# Nanobody substitutions against an HTH gntR-type protein

The starting design was a 117-residue nanobody (VHH) that could not be placed with confidence on its target, an HTH gntR-type domain-containing protein. All structures here were predicted, and each substitution's effect was inferred from a computed rating of the interface rather than measured.

Target sequence: MDMSGSATTMANDERLADRAYAGIVGIINGNHLEVGDRLPSEARLAETFGMSRTVIREALVRLAADGITGARRGAGSFVKRRPSERLAEHVPMDGLSATLGSYEVRFVLEAEAARLAAMRRSTEQMDDIDRAMARLRGALLASGPAHAEDMALHRAILQGTANPAFLTAFDHMHEEIDRIMRAGVDISRSRPPEAIAAMLNEHDVIVDAIRAQDADGAALAMRWHLSQGRKRLMP

Starting nanobody: EVQLVESGGGLVQPGRSLTLSCAASGFTFSSNAMGWYRQAPGKQRELVAAIFPKGSIYADSVKGRFTISRDNAKNSIYLQMNSLRPEDTALYYCAADDFSDIGRDYWGQGTQVTVSS

A model of the two together, with the target as the first chain:
Amino acid sequence: MDMSGSATTMANDERLADRAYAGIVGIINGNHLEVGDRLPSEARLAETFGMSRTVIREALVRLAADGITGARRGAGSFVKRRPSERLAEHVPMDGLSATLGSYEVRFVLEAEAARLAAMRRSTEQMDDIDRAMARLRGALLASGPAHAEDMALHRAILQGTANPAFLTAFDHMHEEIDRIMRAGVDISRSRPPEAIAAMLNEHDVIVDAIRAQDADGAALAMRWHLSQGRKRLMP
Amino acid sequence: EVQLVESGGGLVQPGRSLTLSCAASGFTFSSNAMGWYRQAPGKQRELVAAIFPKGSIYADSVKGRFTISRDNAKNSIYLQMNSLRPEDTALYYCAADDFSDIGRDYWGQGTQVTVSS
């Protein structure tokens, strides 16, 4: 009787795909590949990591979905974006795919949450959003951490939807989002002061649109903010 | 296919003005954000200005000197650069975020701006 069973094998395969994802990012950064440079072939990657071609193919599909790689007809894969080397300071290797992949869900979820908040928020909920924004501004302008304040602002916006399912869905990604917010603040503070000012301005545009009850403007401002956050992690 | 084509770069003296243009094809402005980025030698690419259907934002270093605008009929954005300084010397890129295809963005090839005596 095989006591080490399917569950262990499936968990190992999922870990292998996550490791392949991170390993390919490591090749991009370690070999100093630039945008447009070709990746090693699927077969070479499988050999390099000691993994099946199926596992490598799964990782490449995910990297392409995250916009890190692209494909050319008959020419294999190439680099589209280079993840920041500072990102590794905040995200363990086996969490990189899930962390970067969370943007696709956030883009849909939080943009619609901002739209609905602009339509549905009460005056009290608007006050909560304004207070969360004021706390975030204070934290970003100070030298300490700001990820908790960033999270609190996003959660306050989700409360404004009057649909608790939005917050429930958001909270399932808590670890991934926390890592993103920590990394984004760290990266922005390693840059000229304009980077922190840009983060603040992105959030101000969202909050102003919600206050003005501009539903379409709030959704677009949130999409812009999330897109800028992604670019900070993967310039 | 989305294409972004910058023009208007060149060599200018400090204190002078220059207008950059970016013509876009293959998507509609009214539901997208567009912007100007720049990269000086040895530095990271940085946002200069972005324009939304409603509103715009600017890097602190260019506020009051640069103005971003758009012409929806020509599917174009512009960057009016006044009171140019040597530190504005960079390769300037036009970029667009395609909100219909999550997280996808597009970049032009860039136009060089050089500010020197």
């Amino acid at each position: 009787m095989d006591m080490s069973g399917s569950a262990t094998t499936m968990a190992n395969d999922e870990r292998l795909a996550d490791r392949a994802y991170a390993g390919i990012v490591g090749i991009i950064n370690g070999n100093h590949l630039e945008v447009g440079d070709r990746l090693p072939s699927e077969a070479r990657l499988a050999e390099t990591f000691g993994m099946s071609r199926t596992v490598i193919r799964e990782a490449l599909v995910r990297l392409a979905a995250d916009g890190i790689t692209g494909a050319r007809r008959g020419a294999g894969s190439f680099v589209k974006r280079r993840p920041s080397e500072r990102l590794a300071e905040h995200v363990p290797m086996d969490g990189l795919s899930a962390t970067l992949g969370s943007y696709e869900v956030r883009f849909v979820l939080e943009a619609e949450a901002a739209r609905l908040a602009a339509m549905r928020r009460s005056t009290e909920q608007m006050d909560d959003i304004d207070r969360a924004m004021a706390r975030l501004r204070g934290a970003l302008l100070a030298s300490g951490p700001a990820h908790a304040e960033d999270m609190a602002l996003h959660r306050a916006i989700l409360q404004g939807t009057a649909n608790p399912a939005f917050l429930t869905a958001f909270d399932h990604m808590h670890e991934e989002i926390d890592r993103i917010m920590r990394a984004g603040v760290d990266i922005s503070r390693s840059r000229p002061p304009e980077a922190i000012a840009a983060m603040l301005n992105e959030h101000d545009v969202i909050v102003d649109a919600i206050r003005a009850q501009d539903a379409d403007g709030a959704a677009l401002a949130m999409r812009w903010h999330l897109s800028q956050g992604r670019k900070r992690l993967m310039p | 296919e989305v294409q972004l084509v910058e023009s208007g770069g060149g060599l200018v003296q400090p204190g002078r003005s220059l207008t950059l243009s970016c013509a876009a094809s293959g998507f509609t402005f009214s539901s997208n954000a567009m912007g100007w980025y720049r990269q000086a030698p040895g530095k990271q690419r940085e946002l200069v200005a972005a324009i939304f259907p409603k509103g715009s934002i600017y890097a602190d270093s260019v506020k009051g000197r640069f103005t971003i605008s758009r012409d929806n009929a020509k599917n174009s954005i512009y960057l009016q650069m006044n009171s140019l300084r040597p530190e504005d010397t960079a390769l300037y890129y036009c970029a667009a975020d395609d909100f219909s295809d999550i997280g996808r963005d597009y970049w032009g090839q860039g136009t060089q701006v050089t500010v020197s005596s």

Residues are numbered sequentially along each chain, without an antibody numbering scheme. Each round modified the best design so far, called the template.

## Round 1: I57A and G103D

The pairing of I57A in CDR2 with G103D in CDR3 came out behind in the prediction. Neither design had a reliable placement, so contacts could not explain the result, and neither substitution could be blamed alone. The starting design remained the template.

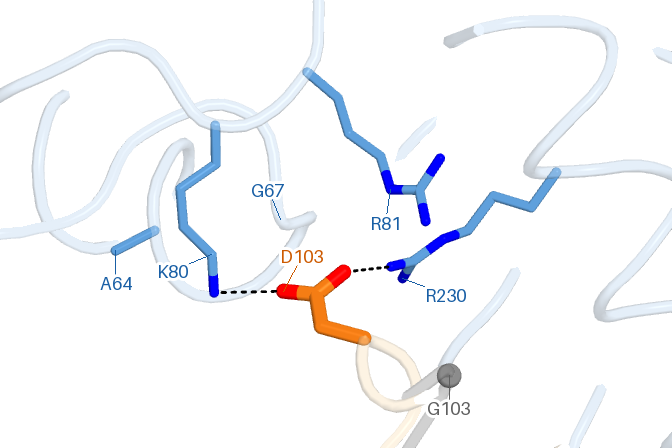
G103D near target A64, G67, K80, R81 and R230, with the old binder overlaid on the new pose (old residue gray, new orange, target blue). In every panel, a dashed line is a polar contact in that particular model; a bond that most other predictions lack is treated as absent in the text.

## Round 2: P53G

P53G in CDR2 was predicted to strengthen binding greatly and was carried forward. The nanobody now had a defined pose, although G53 only grazed target D214, G217 and L220. Proline restricts the backbone and glycine frees it, so the gain probably came from letting the loop seat its other residues.

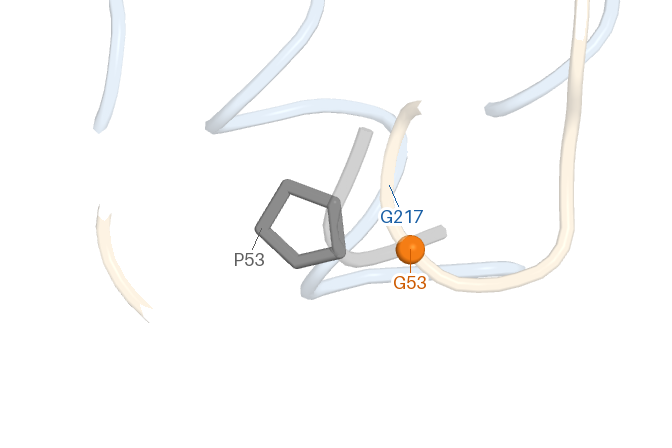
P53G beside target G217, with the old binder overlaid on the new pose.

## Round 3: S31H and A33R

Together, S31H and A33R in CDR1 were expected to reduce affinity and were dropped. Binder S31 had lightly touched target L220 and R223, whereas H31 reached only L220. R33 lay against target W224 as alanine had, but binder F99 lost that tryptophan, and binder D97 lost its bonds to target S227 and K231. The added bulk may have displaced CDR3.

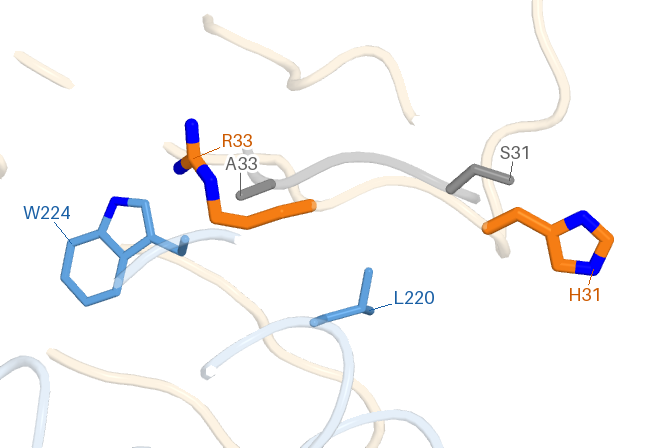
S31H and A33R with target L220 and W224.

## Round 4: I102L

I102L in CDR3 came out about level in the prediction, leaving the template unchanged. Isoleucine had rested against target F107 and R230, while leucine met E104 and F107. The salt bridge from binder D101 to target K80 also disappeared. Either aliphatic shape apparently suited the surface around F107.

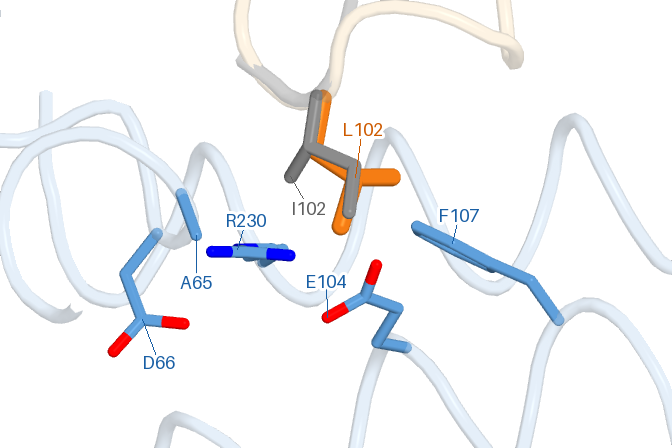
I102L among target A65, D66, E104, F107 and R230.

## Round 5: D97Q

Predicted binding was essentially unchanged by D97Q in CDR3, which was not kept. Glutamine preserved the aspartate's hydrogen bond to target S227 but, being neutral, gave up the salt bridge to target K231. The bridge between binder D101 and target K80 went too, suggesting that neither charge pair was essential.

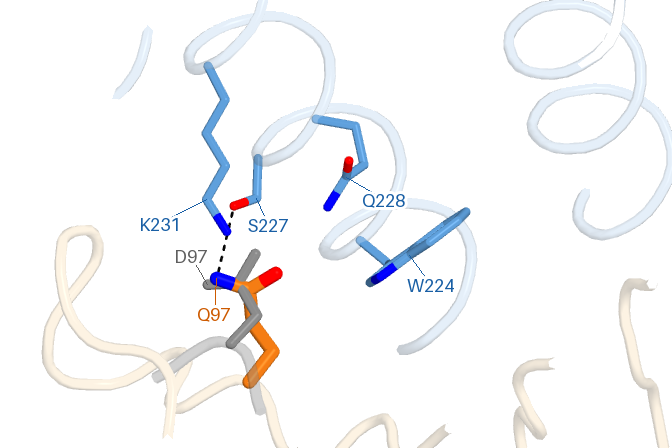
D97Q near target W224, S227, Q228 and K231.

## Round 6: D97M

At the same position, D97M was predicted to destabilize the complex and was discarded. Methionine lost the bonds to target S227 and K231 and found no lasting partner. Binder A33, I57 and D101 also lost their contacts with target W224, N201 and K80, respectively. Set beside the glutamine result, this suggested that the site needed a polar interaction.

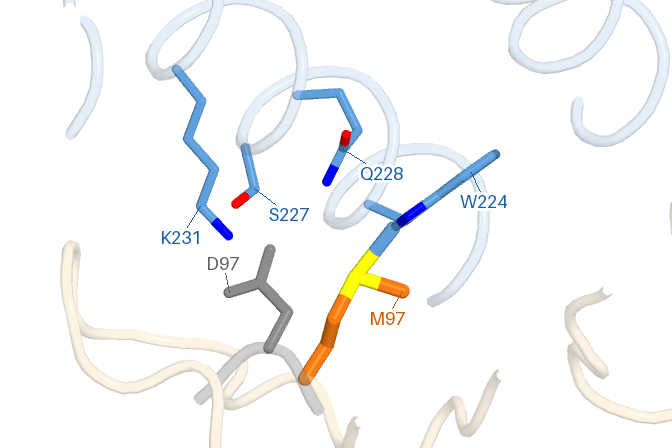
D97M near target W224, S227, Q228 and K231.

## Round 7: F99L and R104N

The CDR3 pair F99L and R104N came out ahead in the prediction, and both entered the template. F99 had lain against target R223, W224 and S227. The smaller leucine met F107, R223 and W224, and added a backbone hydrogen bond to R223. Binder R104 had held a positive charge near target K80, whereas neutral asparagine merely brushed that lysine.

Elsewhere, binder A50 gained contact with target W224, and binder I57 with target E202. On the other hand, binder E46 approached the like-charged target E194, and binder K54 and D101 lost their bonds to target D214 and K80. Better fit, relief of repulsion or both could have produced the net gain.

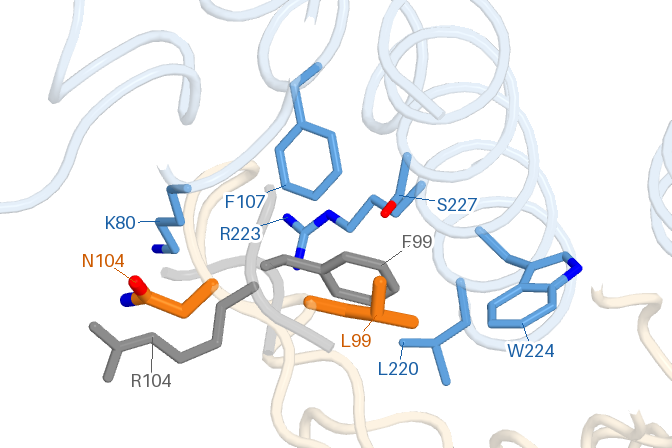
F99L and R104N with target K80, F107, L220, R223, W224 and S227.

## Round 8: F52W and G103L

Combining F52W in CDR2 with G103L in CDR3 made little difference to expected affinity, so the template stood. Tryptophan retained the phenylalanine's contacts with target L220, A221 and W224 but lost V205. G103 had skimmed target K80 and R230, while leucine leaned on target A65 and D66. Binder I57 gained target W224, but binder L99 and I102 lost target F107 and E104, respectively. The substitutions may each have been neutral or may have offset one another.

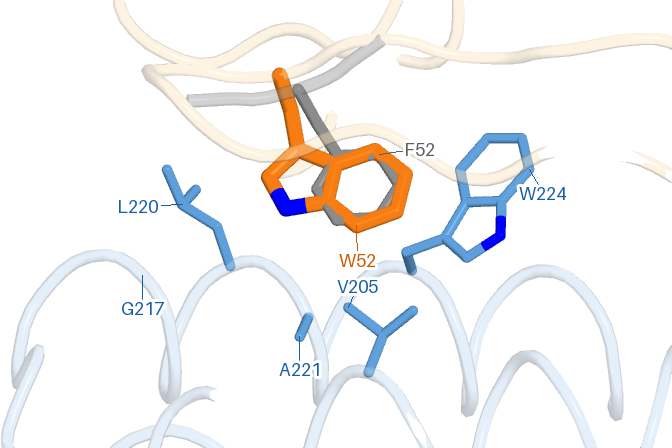
F52W with target V205, G217, L220, A221 and W224.

## Round 9: L99F

Restoring phenylalanine with L99F was inferior by the score, and leucine stayed. The ring contacted target L220, R223, W224 and S227, but lacked leucine's contact with F107 and its backbone hydrogen bond to R223. Binder K54 regained target D214 and the repulsion at binder E46 eased, yet binder A50 lost target W224 and binder D60 lost a hydrogen bond to target N201.

Because N104 was retained, this round showed that leucine itself contributed, perhaps by letting the backbone settle against target R223. The contribution of R104N remained unknown.

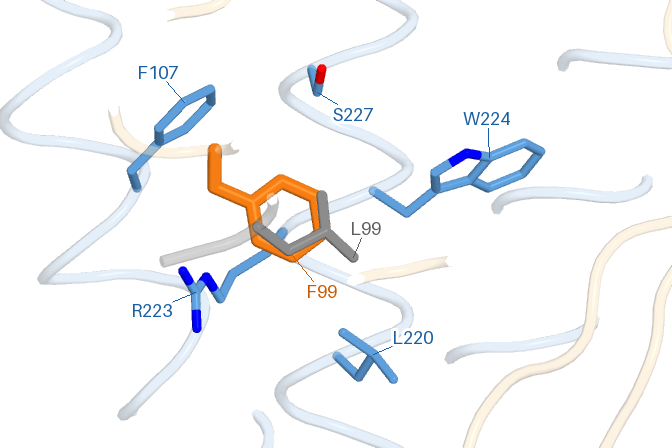
L99F with target F107, L220, R223, W224 and S227.

## Round 10: I57A

On its own, I57A was predicted to weaken binding sharply and was rejected. Isoleucine had covered target N201, E202 and V205 along a helix. Alanine contacted only target W224, and the hydrogen bond from binder D60 to target N201 vanished. A methyl group was probably too small to cover that helical surface.

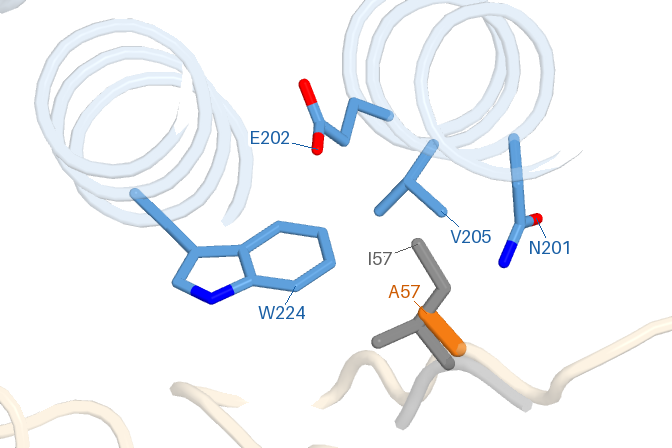
I57A with target N201, E202, V205 and W224.

## Round 11: D97N

The D97N variant fell behind in the prediction, so aspartate remained. Asparagine exchanged the salt bridge to target K231 for contact with target W224, while binder D60 and L99 lost target N201 and F107. Charge alone was an unlikely explanation, since glutamine had been tolerated on an earlier template. The longer amide had hydrogen bonded to target S227, whereas asparagine, like methionine, made no polar bond to the target.

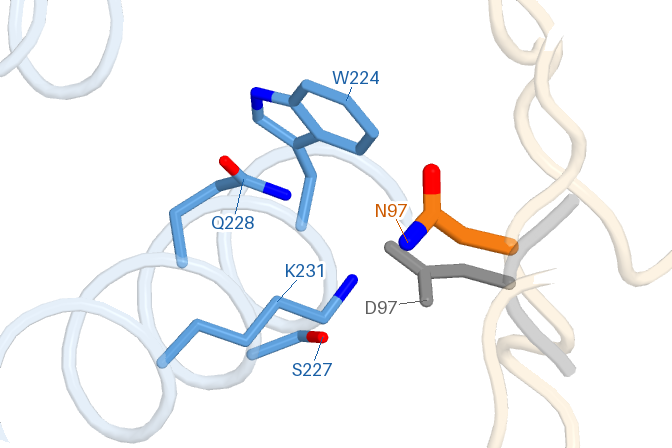
D97N near target W224, S227, Q228 and K231.

## Round 12: F52Y

Adding a hydroxyl through F52Y was expected to reduce affinity, and the template kept phenylalanine. Both rings sat against target V205, L220, A221 and W224, so the direct contacts did not explain the difference. Binder D60 and L99 again lost target N201 and F107. The hydroxyl may have been awkward to bury in this hydrophobic patch, nudging the pose.

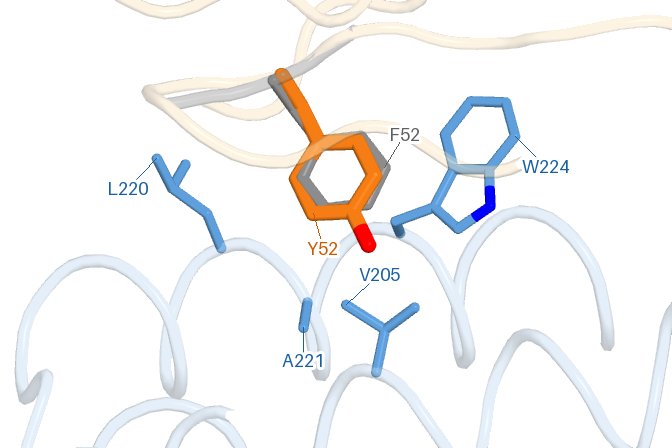
F52Y with target V205, L220, A221 and W224.

## Round 13: G55S

G55S in CDR2 was predicted to stabilize the complex and joined the template. Glycine had made no persistent contact, while serine lightly touched target V205, D208, A209 and D214. Binder E46 moved away from the like-charged target E194, and binder I57 lost target E202. A small polar side chain may have filled spare room at the edge of the hydrophobic patch, though such faint contacts made this uncertain.

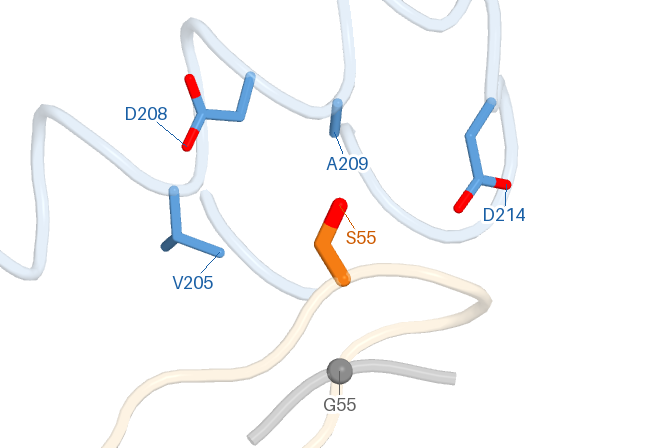
G55S with target V205, D208, A209 and D214.

## Round 14: S30N

S30N in CDR1 roughly tied with the template by the score and was not adopted. Both side chains only grazed target L220, as suited a peripheral position. Binder I57 recovered target E202 without evident benefit.

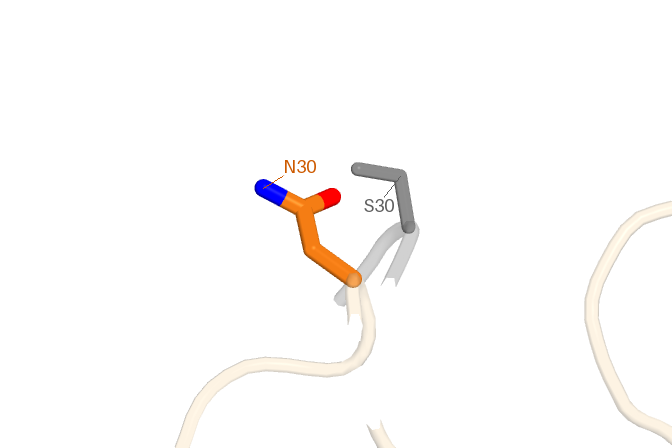
S30N, with no target residue near enough to be drawn.

## Round 15: D105S

With D105S in CDR3, the predicted stability of the complex held about steady, and the template was retained. The salt bridge to target K231 became a hydrogen bond to the same lysine, which apparently accepted a neutral polar partner.

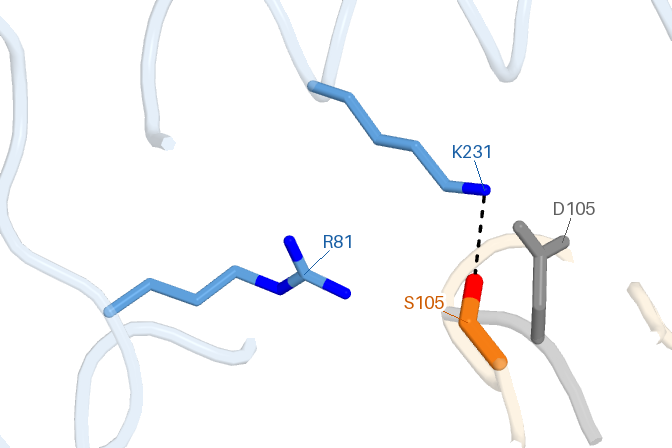
D105S with target R81 and K231.

## Round 16: K54A

Trimming a CDR2 side chain with K54A left expected affinity much the same and was not carried forward. Lysine had rested against target D214 and formed a backbone hydrogen bond to it, while alanine made no consistent contact. Those interactions therefore seemed to contribute little.

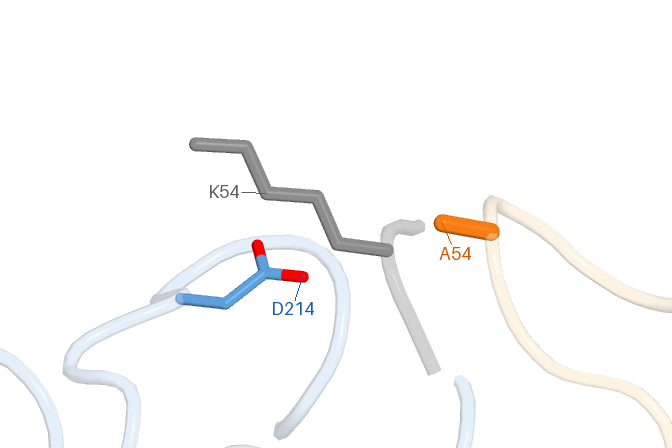
K54A beside target D214.

## The best design and what the target wanted

The best design came from round 13 and carried P53G, G55S, F99L and R104N. It came out far ahead of the start in the prediction, with a confidently modelled interface.

Final nanobody: EVQLVESGGGLVQPGRSLTLSCAASGFTFSSNAMGWYRQAPGKQRELVAAIFGKSSIYADSVKGRFTISRDNAKNSIYLQMNSLRPEDTALYYCAADDLSDIGNDYWGQGTQVTVSS

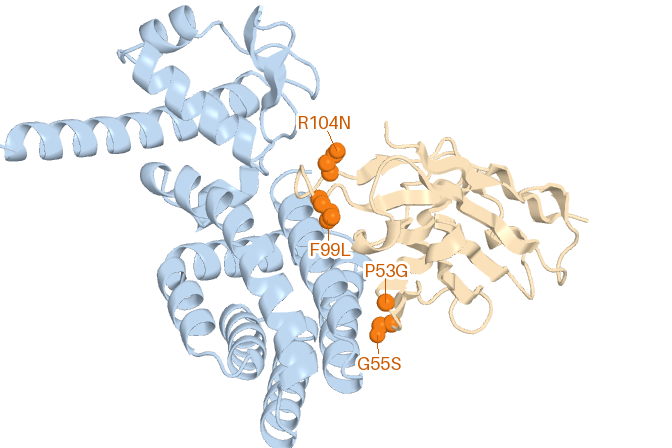
The final complex, with the target pale blue, the binder pale orange and the side chains that differ from the start as orange spheres.

The modelled interface centred on a helical surface around target W224, contacted by binder A33, framework L47, F52 and I57. Here the predictions favored phenylalanine at binder position 52, against target V205, L220 and A221, and a substantial aliphatic side chain at 57. In the same loop, they preferred flexible glycine at 53 and small, polar serine at 55.

In CDR3, they favored leucine at 99 against target R223, isoleucine or leucine at 102 against target F107, and aspartate or glutamine at 97. Binder I102 made a backbone hydrogen bond to target R230, as G103 did to target R81 and S227. The salt bridges from binder D101 and D105 to target K80 and K231 appeared less critical, and a neutral residue at 104 was plausible but never tested alone.

The predictions argued against proline at binder position 53, alanine at 57, tyrosine at 52, phenylalanine at 99, methionine or asparagine at 97, and the bulky combination of H31 and R33.